An arginine in a surface loop marks one side of the binding site on the target, a DUF3368 domain-containing protein from Bacteroidota. The binder is a helical minibinder of 91 residues. All structures and outcomes below are computed by a model: they are plausible, but no experiment has tested them.

Target sequence: MLVVSDTSPITNLLQIGQLALLRQVFGQVVMPQTVYDELSELPYQQLLIDSEPWLVVEVPNQLDLVAKLAAELDPGEAEAIALAVELRADYLIIDELKGRHEAELLGLRIVGLLGVLIQAKQAGYIVAVEPLLMDLRAKAGFRIHPTLYKCVLQLAGESA

Starting binder: NEEEEEEEEEKENVYYMMLRFINALVDEDIKEELESIVKIGKRWKRKGMNEEIEEIIKFIEQIIENFDDDDEEFEKLFKKLFKKFEEILNQ

Co-folded model of the target and the binder:
């Protein structure tokens, strides 16, 4: 399975100590050089990422596509989408609405962080989604529509 | 054979729609995300796939139409859709 990730999914998982979930669910994850550079602005993030051989750094070669995407998206998103297209990735991990929209227009399949947590539970890598979701809300500023919180837990098999 | 491969691809597409639907729940503009998911499903339908994708699209369209209704009605529509996903993916 070939998966490319944007910056924020990796940052959010690092903030709750759950980066290993990406390895468990996907095996190997590729990030563009710009995403690596953004994560490396915090030395402890760089140290953690460098210690993980399943996190691979690559440079997109389709610079015209990168430039076109960068007109609407920040550089990390633009490079992640372009790299995913170039590599014909099975998934792009991206949470930002505009980036998801652009990626899907280019024929990519996308997954957000909540989807990763659901997959991790279904595969048996975590016992429950709710504690991790609460950590993301508290530590990473992750938001869920209040009316839909119960539906998310129902999908995870955790509602009463 | 081709029939087994098409059936597996259909299940993968349904699984992807489920993941997209889940991720729509964390967006500020949930309705826009649901409309995008409908577009994805309709694109797959034009390729000659599949009655189950069409059914999922209809459920999502019902959710879009009733988006601002009472929370209890909204939750019922979501639960029906999730049960449909489970039925398709566990076949």
């Amino acid at each position: 399975m070939l998966v490319v990730s944007d910056t924020s999914p990796i940052t959010n998982l690092l903030q709750i100590g759950q980066l290993a979930l990406l390895r468990q669910v996907f095996g190997q994850v590729v990030m563009p050089q710009t995403v690596y550079d953004e994560l490396s602005e915090l030395p402890y993030q760089q140290l953690l990422i460098d210690s993980e051989p399943w996190l691979v750094v690559e440079v997109p070669n389709q610079l015209d596509l990168v430039a076109k995407l960068a007109a609407e998206l920040d550089p990390g998103e633009a490079e992640a989408i372009a790299l995913a297209v170039e590599l014909r990735a099975d998934y792009l991990i991206i949470d930002e609405l505009k980036g998801r929209h652009e990626a899907e227009l280019l024929g990519l399949r996308i997954v957000g962080l909540l989807g990763v947590l659901i997959q991790a539970k279904q595969a048996g890598y975590i016992v429950a989604v709710e504690p991790l979701l609460m950590d993301l809300r508290a530590k990473a500023g992750f938001r869920i529509h209040p009316t839909l919180y119960k539906c998310v837990l129902q999908l995870a098999g955790e509602s009463a | 054979n081709e029939e087994e491969e098409e059936e597996e691809e259909e299940k993968e597409n349904v699984y992807y729609m489920m993941l997209r639907f889940i991720n729509a729940l964390v967006d500020e503009d949930i309705k826009e995300e649901l409309e995008s998911i409908v577009k994805i499903g309709k694109r797959w339908k034009r390729k000659g796939m599949n009655e189950e994708i069409e059914e999922i699209i209809k459920f999502i369209e019902q959710i879009i139409e009733n988006f601002d209704d009472d929370d209890e009605e909204f939750e019922k529509l979501f639960k029906k859709l999730f049960k449909k996903f489970e039925e398709i993916l566990n076949q």

That arginine is the target's R109, which the binder's first helix meets through N13 and Y16. The same helix continues across a nonpolar patch formed by the target's L114, I118, L148 and L155. The binder's second helix faces target residues L97, R100 and E104, and its fourth lies against L148, C151 and L155. Each step mutates the running best and is compared with it. Mutated residues always belong to the binder.

## Step 1: D29->E and I30->G

With D29->E and I30->G, predicted binding is reduced. Loop residue D29 originally rests against the target's L97, and I30, early in the second helix, against its H145. The model cannot place the mutant reliably, so its contacts are unknown. Glycine removes a nonpolar side chain and tends to loosen helices, a possible cause, but the two mutations cannot be separated.

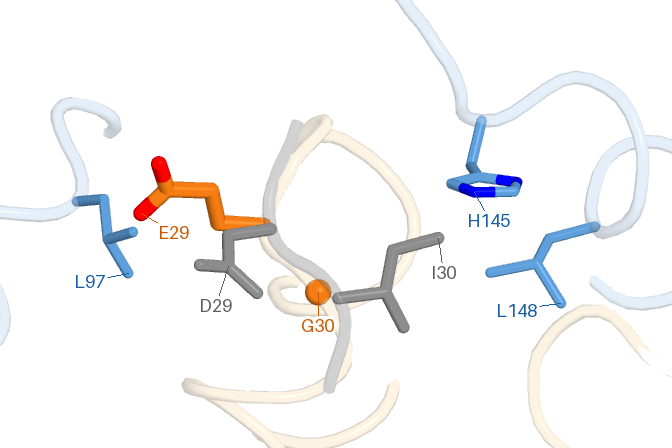
D29->E and I30->G near the target's L97, H145 and L148, with old side chains gray, new ones orange and target residues blue. Throughout, dashed lines are the polar contacts of just the one model drawn; the text goes by what most predictions agree on, which may be fewer bonds.

## Step 2: Y16->F, L25->I, K79->E and F82->Y

Combining Y16->F, L25->I, K79->E and F82->Y gives a poorer predicted binder, again with an uncertain placement. Beforehand, Y16 hydrogen-bonds to the target's E104 and I110 backbone, L25 touches its L148, F82 covers its C151 and L155, and K79 has no lasting partner. Phenylalanine lacks the hydroxyl of Y16, which may matter, although any of the four mutations could be responsible.

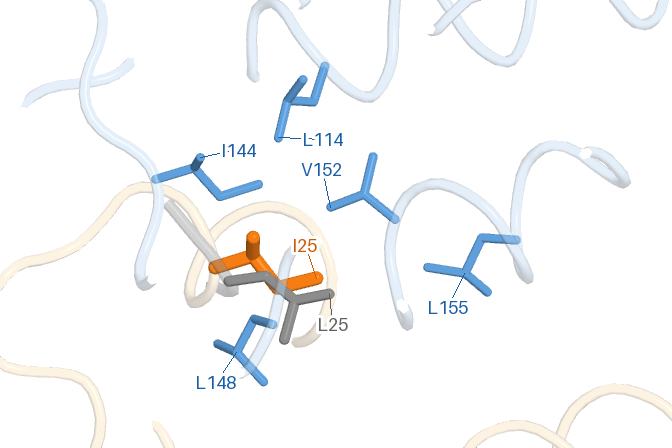
L25->I among the target's L114, I144, L148, V152 and L155.

## Step 3: F78->L

F78->L leaves predicted binding essentially unchanged. Leucine in the fourth helix meets the target's L148 as the ring does, suggesting that either nonpolar side chain serves here. Elsewhere, the binder's E75 gains a hydrogen bond to the target's T147, while its I30 leaves H145. The starting design remains the running best.

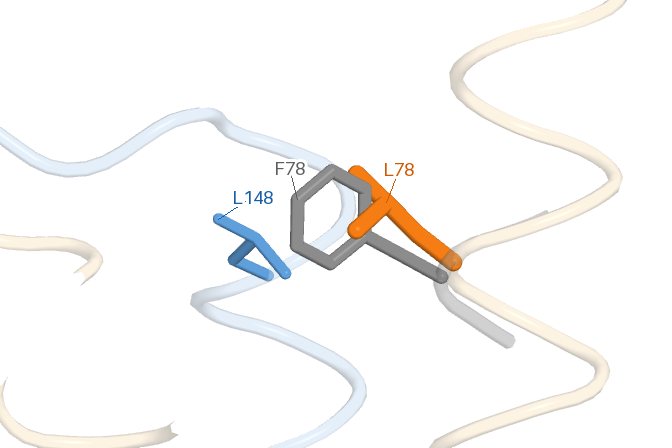
F78->L beside the target's L148, with the old binder laid onto the new pose.

## Step 4: L25->F and S36->R

The pair L25->F and S36->R is predicted to stabilize the complex. Near the end of the first helix, F25 keeps the leucine's contact with the target's L148 and adds H145, including a hydrogen bond between the two backbones. In the second helix, S36 hydrogen-bonds to the target's E104, whereas the longer arginine lies against H101 and bonds to it instead. Either change could supply the gain, and both are carried forward.

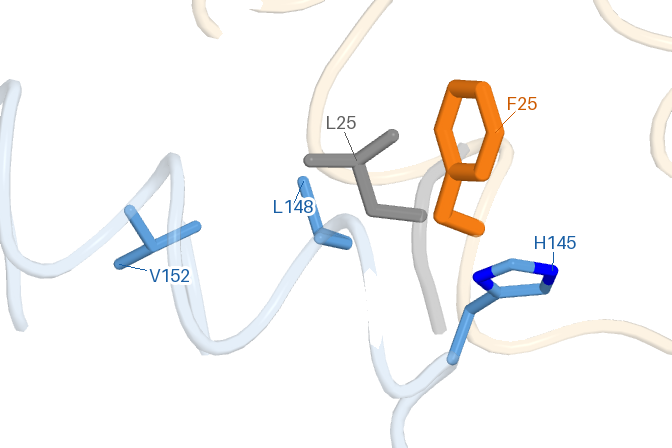
L25->F beside the target's H145, L148 and V152.

## Step 5: N23->D

N23->D produces a better predicted binder. In the first helix, N23 touches the target's R100 and hydrogen-bonds to the backbone of G112. Aspartate bonds to the backbone of G112, L114 and G115, where a target loop turns into a helix. Exposed backbone NH groups at the start of a helix suit a carboxylate, which probably outweighs the nearby negative charge of the target's D95 and the loss of the salt bridge from the binder's D27 to R100. D23 joins the running best.

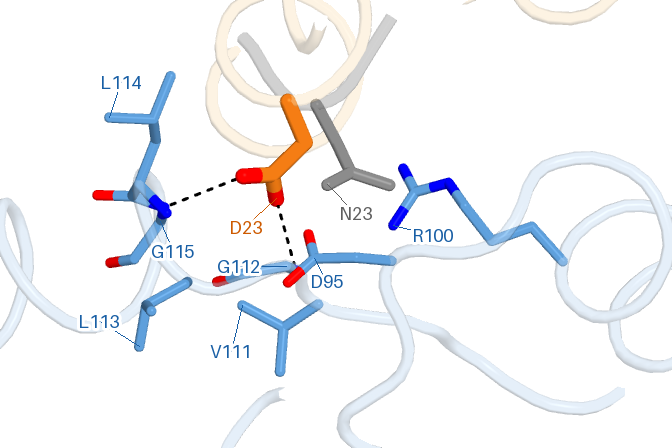
N23->D with the target's D95, R100 and the stretch from V111 to G115.

## Step 6: I30->L

The predicted effect of I30->L is negative, and isoleucine stays. Both side chains rest on the target's H145, so the local contacts do not explain the difference. The binder's Y16 loses its hydrogen bond to the target's E104, but this is far from the mutation. Position 30 may be sensitive to side-chain shape, since the two residues differ only in branching.

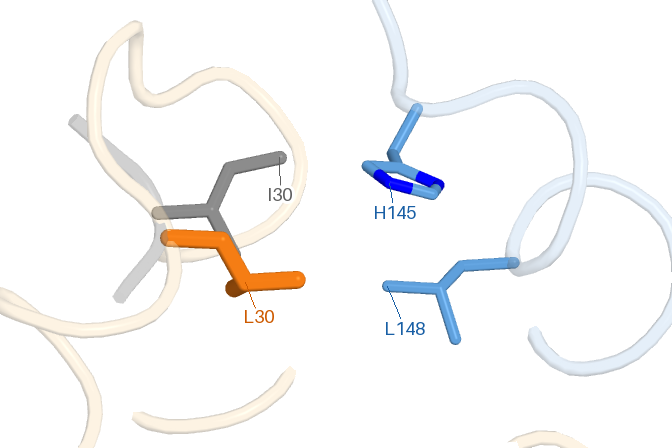
I30->L near the target's H145 and L148.

## Step 7: I22->A

After I22->A, the design is more likely to bind, by the model. Alanine in the first helix still touches the target's L114 and L155, and other binder residues find new partners: F21 reaches L155, F25 reaches V152 and F78 reaches Q154. The smaller side chain appears to let its neighbors settle onto the nonpolar patch. The bond from Y16 to the target's E104 disappears here too, so it seems dispensable. A22 is retained.

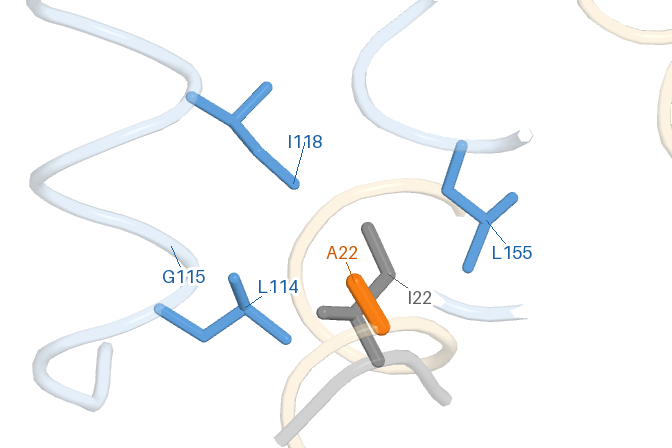
I22->A facing the target's L114, G115, I118 and L155.

## Step 8: K79->L

With K79->L, predicted binding stays about level. Lysine and leucine alike only graze the target's Q154 from the fourth helix, which probably leaves little to gain from removing the charge. The binder's I30 loses touch with the target's H145 at no evident cost. The mutation is not kept.

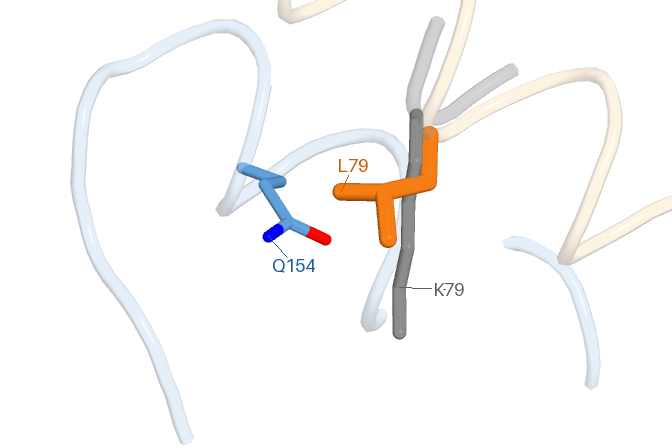
K79->L next to the target's Q154.

## Step 9: Y16->W

Y16->W has a neutral predicted effect. Like tyrosine, tryptophan lies against the target's Y91 and R109 and hydrogen-bonds to the backbone of I110. Both residues offer an aromatic face and a hydrogen-bond donor, which may be why they are interchangeable. A new backbone hydrogen bond between the binder's D23 and the target's R100 brings no clear advantage, and Y16 remains.

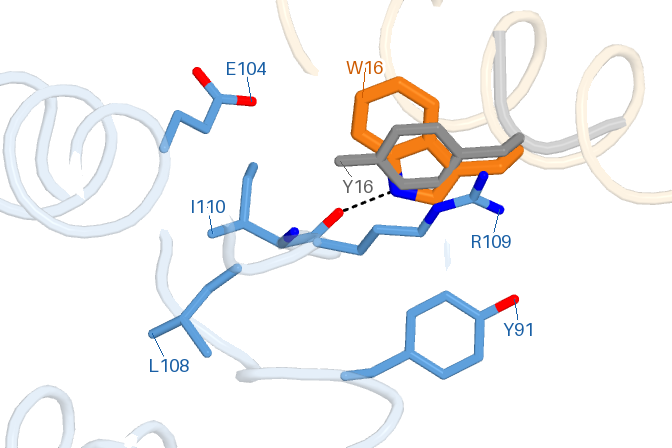
Y16->W among the target's Y91, E104, L108, R109 and I110.

## Step 10: F82->L

Predicted binding is improved by F82->L. Both residues contact the target's Q154 and L155 from the fourth helix, and the new contact arises elsewhere, between F67 in the binder's third helix and the target's L148. The smaller leucine may let the helices seat more comfortably, though the contacts alone do not establish this. L82 enters the running best.

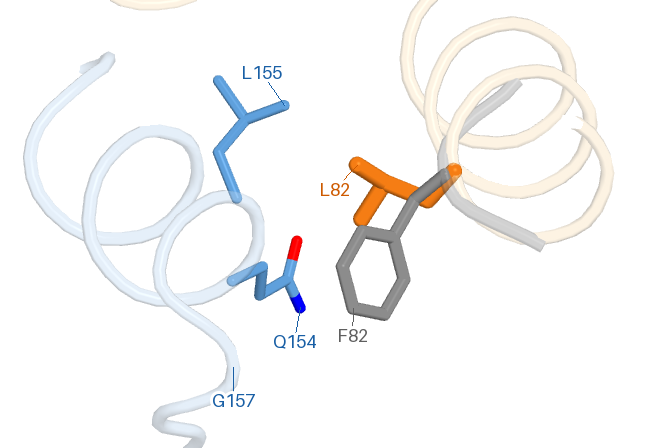
F82->L beside the target's Q154, L155 and G157.

## Step 11: F67->L

F67->L makes no appreciable difference to predicted binding. The phenylalanine reaches the target's L148, while leucine has no persistent contact with the target. This contact therefore seems to contribute little, and it is unlikely to explain the previous gain by itself. The running best keeps F67.

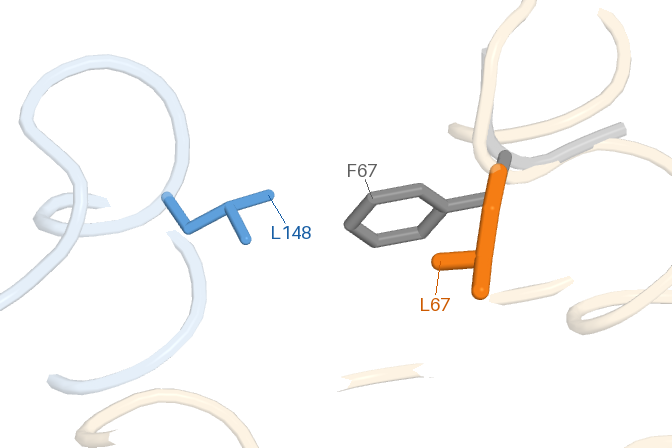
F67->L near the target's L148.

## Step 12: W44->F, E75->L, L82->R and E86->I

Together, W44->F, E75->L, L82->R and E86->I yield a better predicted binder. R82 preserves the contacts with the target's Q154 and L155 and adds a hydrogen bond to the Q154 backbone. Arginine suits such a spot, with a hydrocarbon stem for packing and a tip that can bond to carbonyls near a helix end. The other mutations are peripheral: position 44 skims the target's R109 before and after, L75 newly brushes C151, and position 86 stays clear of the target.

The binder's M18 and F85 also gain contact with the target's L155, and F25 shifts from L155 to C151, while A22 draws back from L114 and L155. No single mutation can be credited, and all four are carried forward.

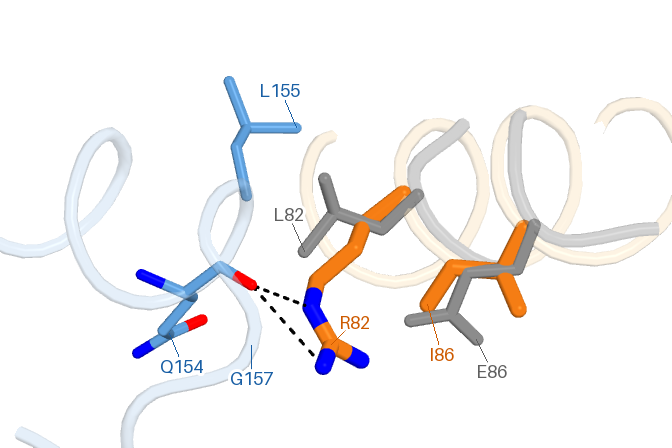
L82->R and E86->I near the target's Q154, L155 and G157.

## Step 13: F25->L

Reversing an earlier mutation with F25->L leaves predicted binding much the same. Leucine still contacts the target's C151 and V152, but gives up L148 and the backbone hydrogen bond with H145. New binder contacts may compensate, with V26 reaching the target's I144, and D71 and L75 reaching T147. The ring is apparently not essential in this background, although F25 stays in the running best.

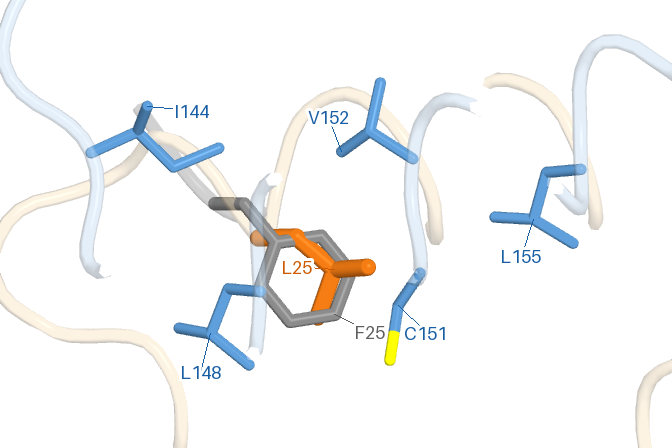
F25->L among the target's I144, L148, C151, V152 and L155.

## Step 14: I30->Y

I30->Y is predicted to destabilize the complex greatly and is discarded. Tyrosine lies against the target's L148 in place of H145. The binder's M18, L19 and D29 also lose their respective contacts with the target's L155, I118 and L97. Such widespread losses suggest that the large ring shifts the binder on the site, consistent with the sensitivity to shape inferred from leucine.

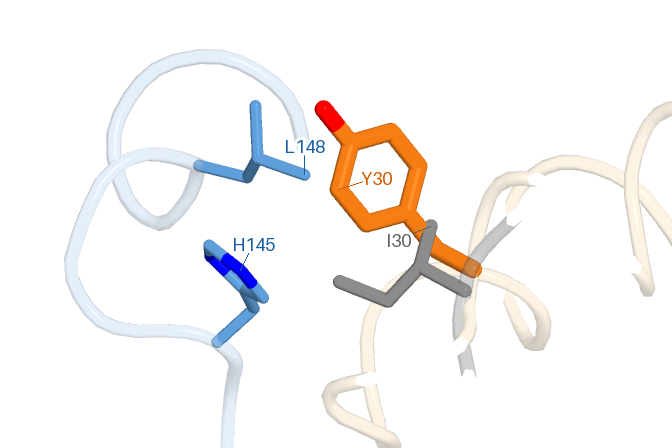
I30->Y near the target's H145 and L148.

## Step 15: E12->D

Predicted binding is effectively unchanged by E12->D. Glutamate in the first helix makes only glancing contact with the target's R109, whereas aspartate forms a salt bridge with it. Ion pairs at the edge of an interface compete with water and often add little, which may apply here. The running best retains E12.

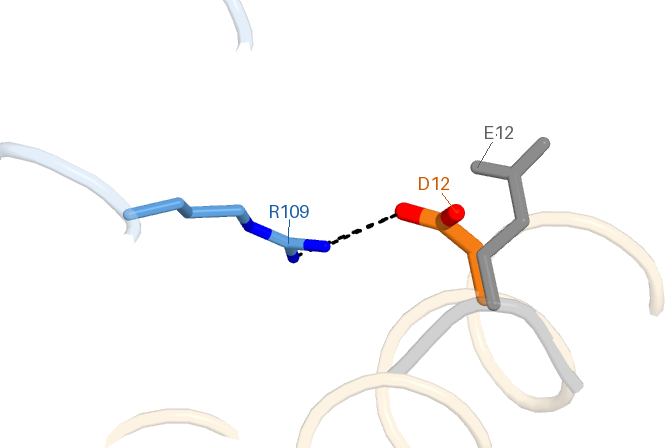
E12->D beside the target's R109.

## Step 16: A22->I and F44->Y

A design with A22->I and F44->Y is a far poorer predicted binder. Isoleucine presses on the target's L114, I118 and L155, which alanine only brushes, and Y44 adds a hydrogen bond to R109. However, the binder's M18, L19 and F25 lose their respective contacts with the target's L155, I118 and C151. In light of step 7, bulk at position 22 probably holds the first helix away, though a contribution from Y44 cannot be excluded. Neither mutation is kept.

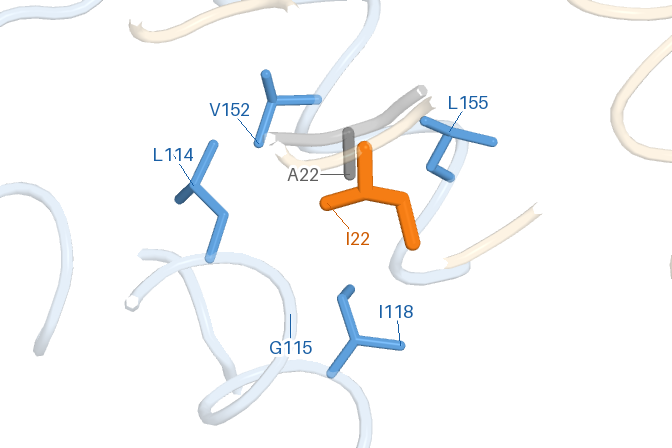
A22->I facing the target's L114, G115, I118, V152 and L155.

## Step 17: L19->F and F78->V

L19->F with F78->V makes the design much less likely to bind, by the model. F19 keeps the target's G115 and Q119 but exchanges I118 for V111, and the shorter V78 no longer reaches C151. The binder's Y15 also leaves the target's Q119, M18 moves from L155 to I118, and F25 loses its backbone bond with H145. Crowding at 19, a gap at 78, or both could be responsible, and the pair is dropped.

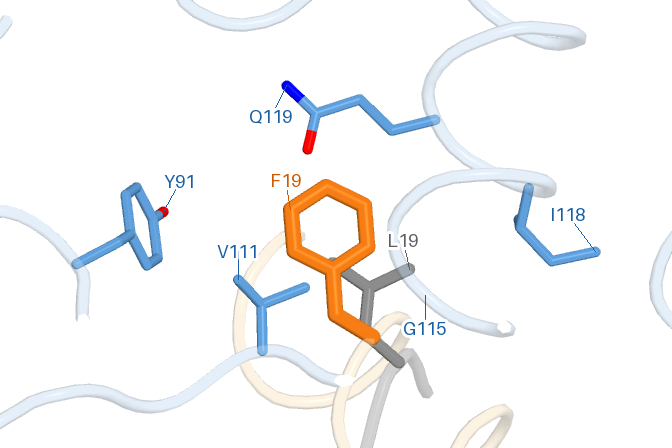
L19->F among the target's Y91, V111, G115, I118 and Q119.

## Step 18: D27->E

The predicted effect of D27->E is negligible. Both acidic side chains rest against the target's L97 from the loop after the first helix, so the extra length seems to offer nothing. The binder's E33 gains a hydrogen bond to the target's H101 without evident benefit, and D27 remains.

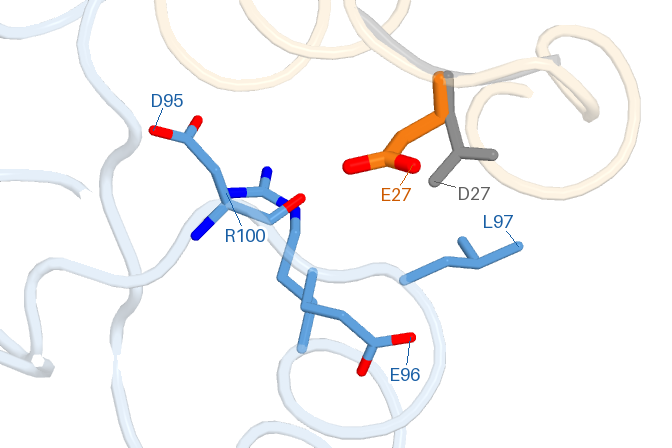
D27->E near the target's D95, E96, L97 and R100.

## The final design

The overall best is the design from step 12. It is a far better predicted binder than the start, and the model is confident of its interface. It carries I22->A, N23->D, L25->F, S36->R, W44->F, E75->L, F82->R and E86->I.

Final sequence: NEEEEEEEEEKENVYYMMLRFADAFVDEDIKEELERIVKIGKRFKRKGMNEEIEEIIKFIEQIIENFDDDDEEFLKLFKKLRKKFIEILNQ

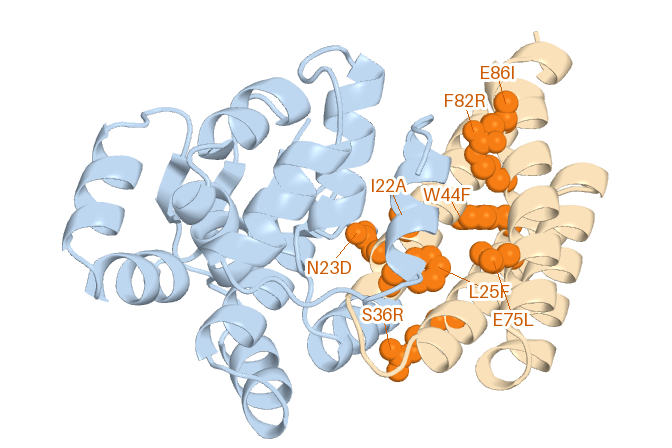
The whole final complex, with the target pale blue, the binder pale orange and side chains that differ from the start as orange spheres.

## What the target wants

The predictions favor a first helix that sits close to the target, with aspartate at binder position 23 bonding to the backbone of the target's G112, L114 and G115, and a small residue at 22. Around these, nonpolar binder residues at 18, 19, 21, 25 and 26 cover the target's L114, I118, F142, L148, V152 and L155. Phenylalanine and leucine both serve at 25. Position 16 accepts tyrosine or tryptophan, aromatic donors that lie against the target's R109 and bond to its I110 backbone.

On the fourth helix, the model favors nonpolar cover for the target's L148, C151 and L155 from binder positions 74, 78 and 85. At 82 it prefers leucine to phenylalanine, and arginine does well as part of a group. The binder's R20, E33 and R36 complement the target's E104, R100 and H101, although none is tested alone.

The predictions argue against replacing isoleucine at 30 with leucine or tyrosine, against bulk at 22, and against the pairs E29 with G30 and F19 with V78. The substitutions tried at peripheral positions 12, 27, 67 and 79 bring little predicted benefit, even when they add a salt bridge.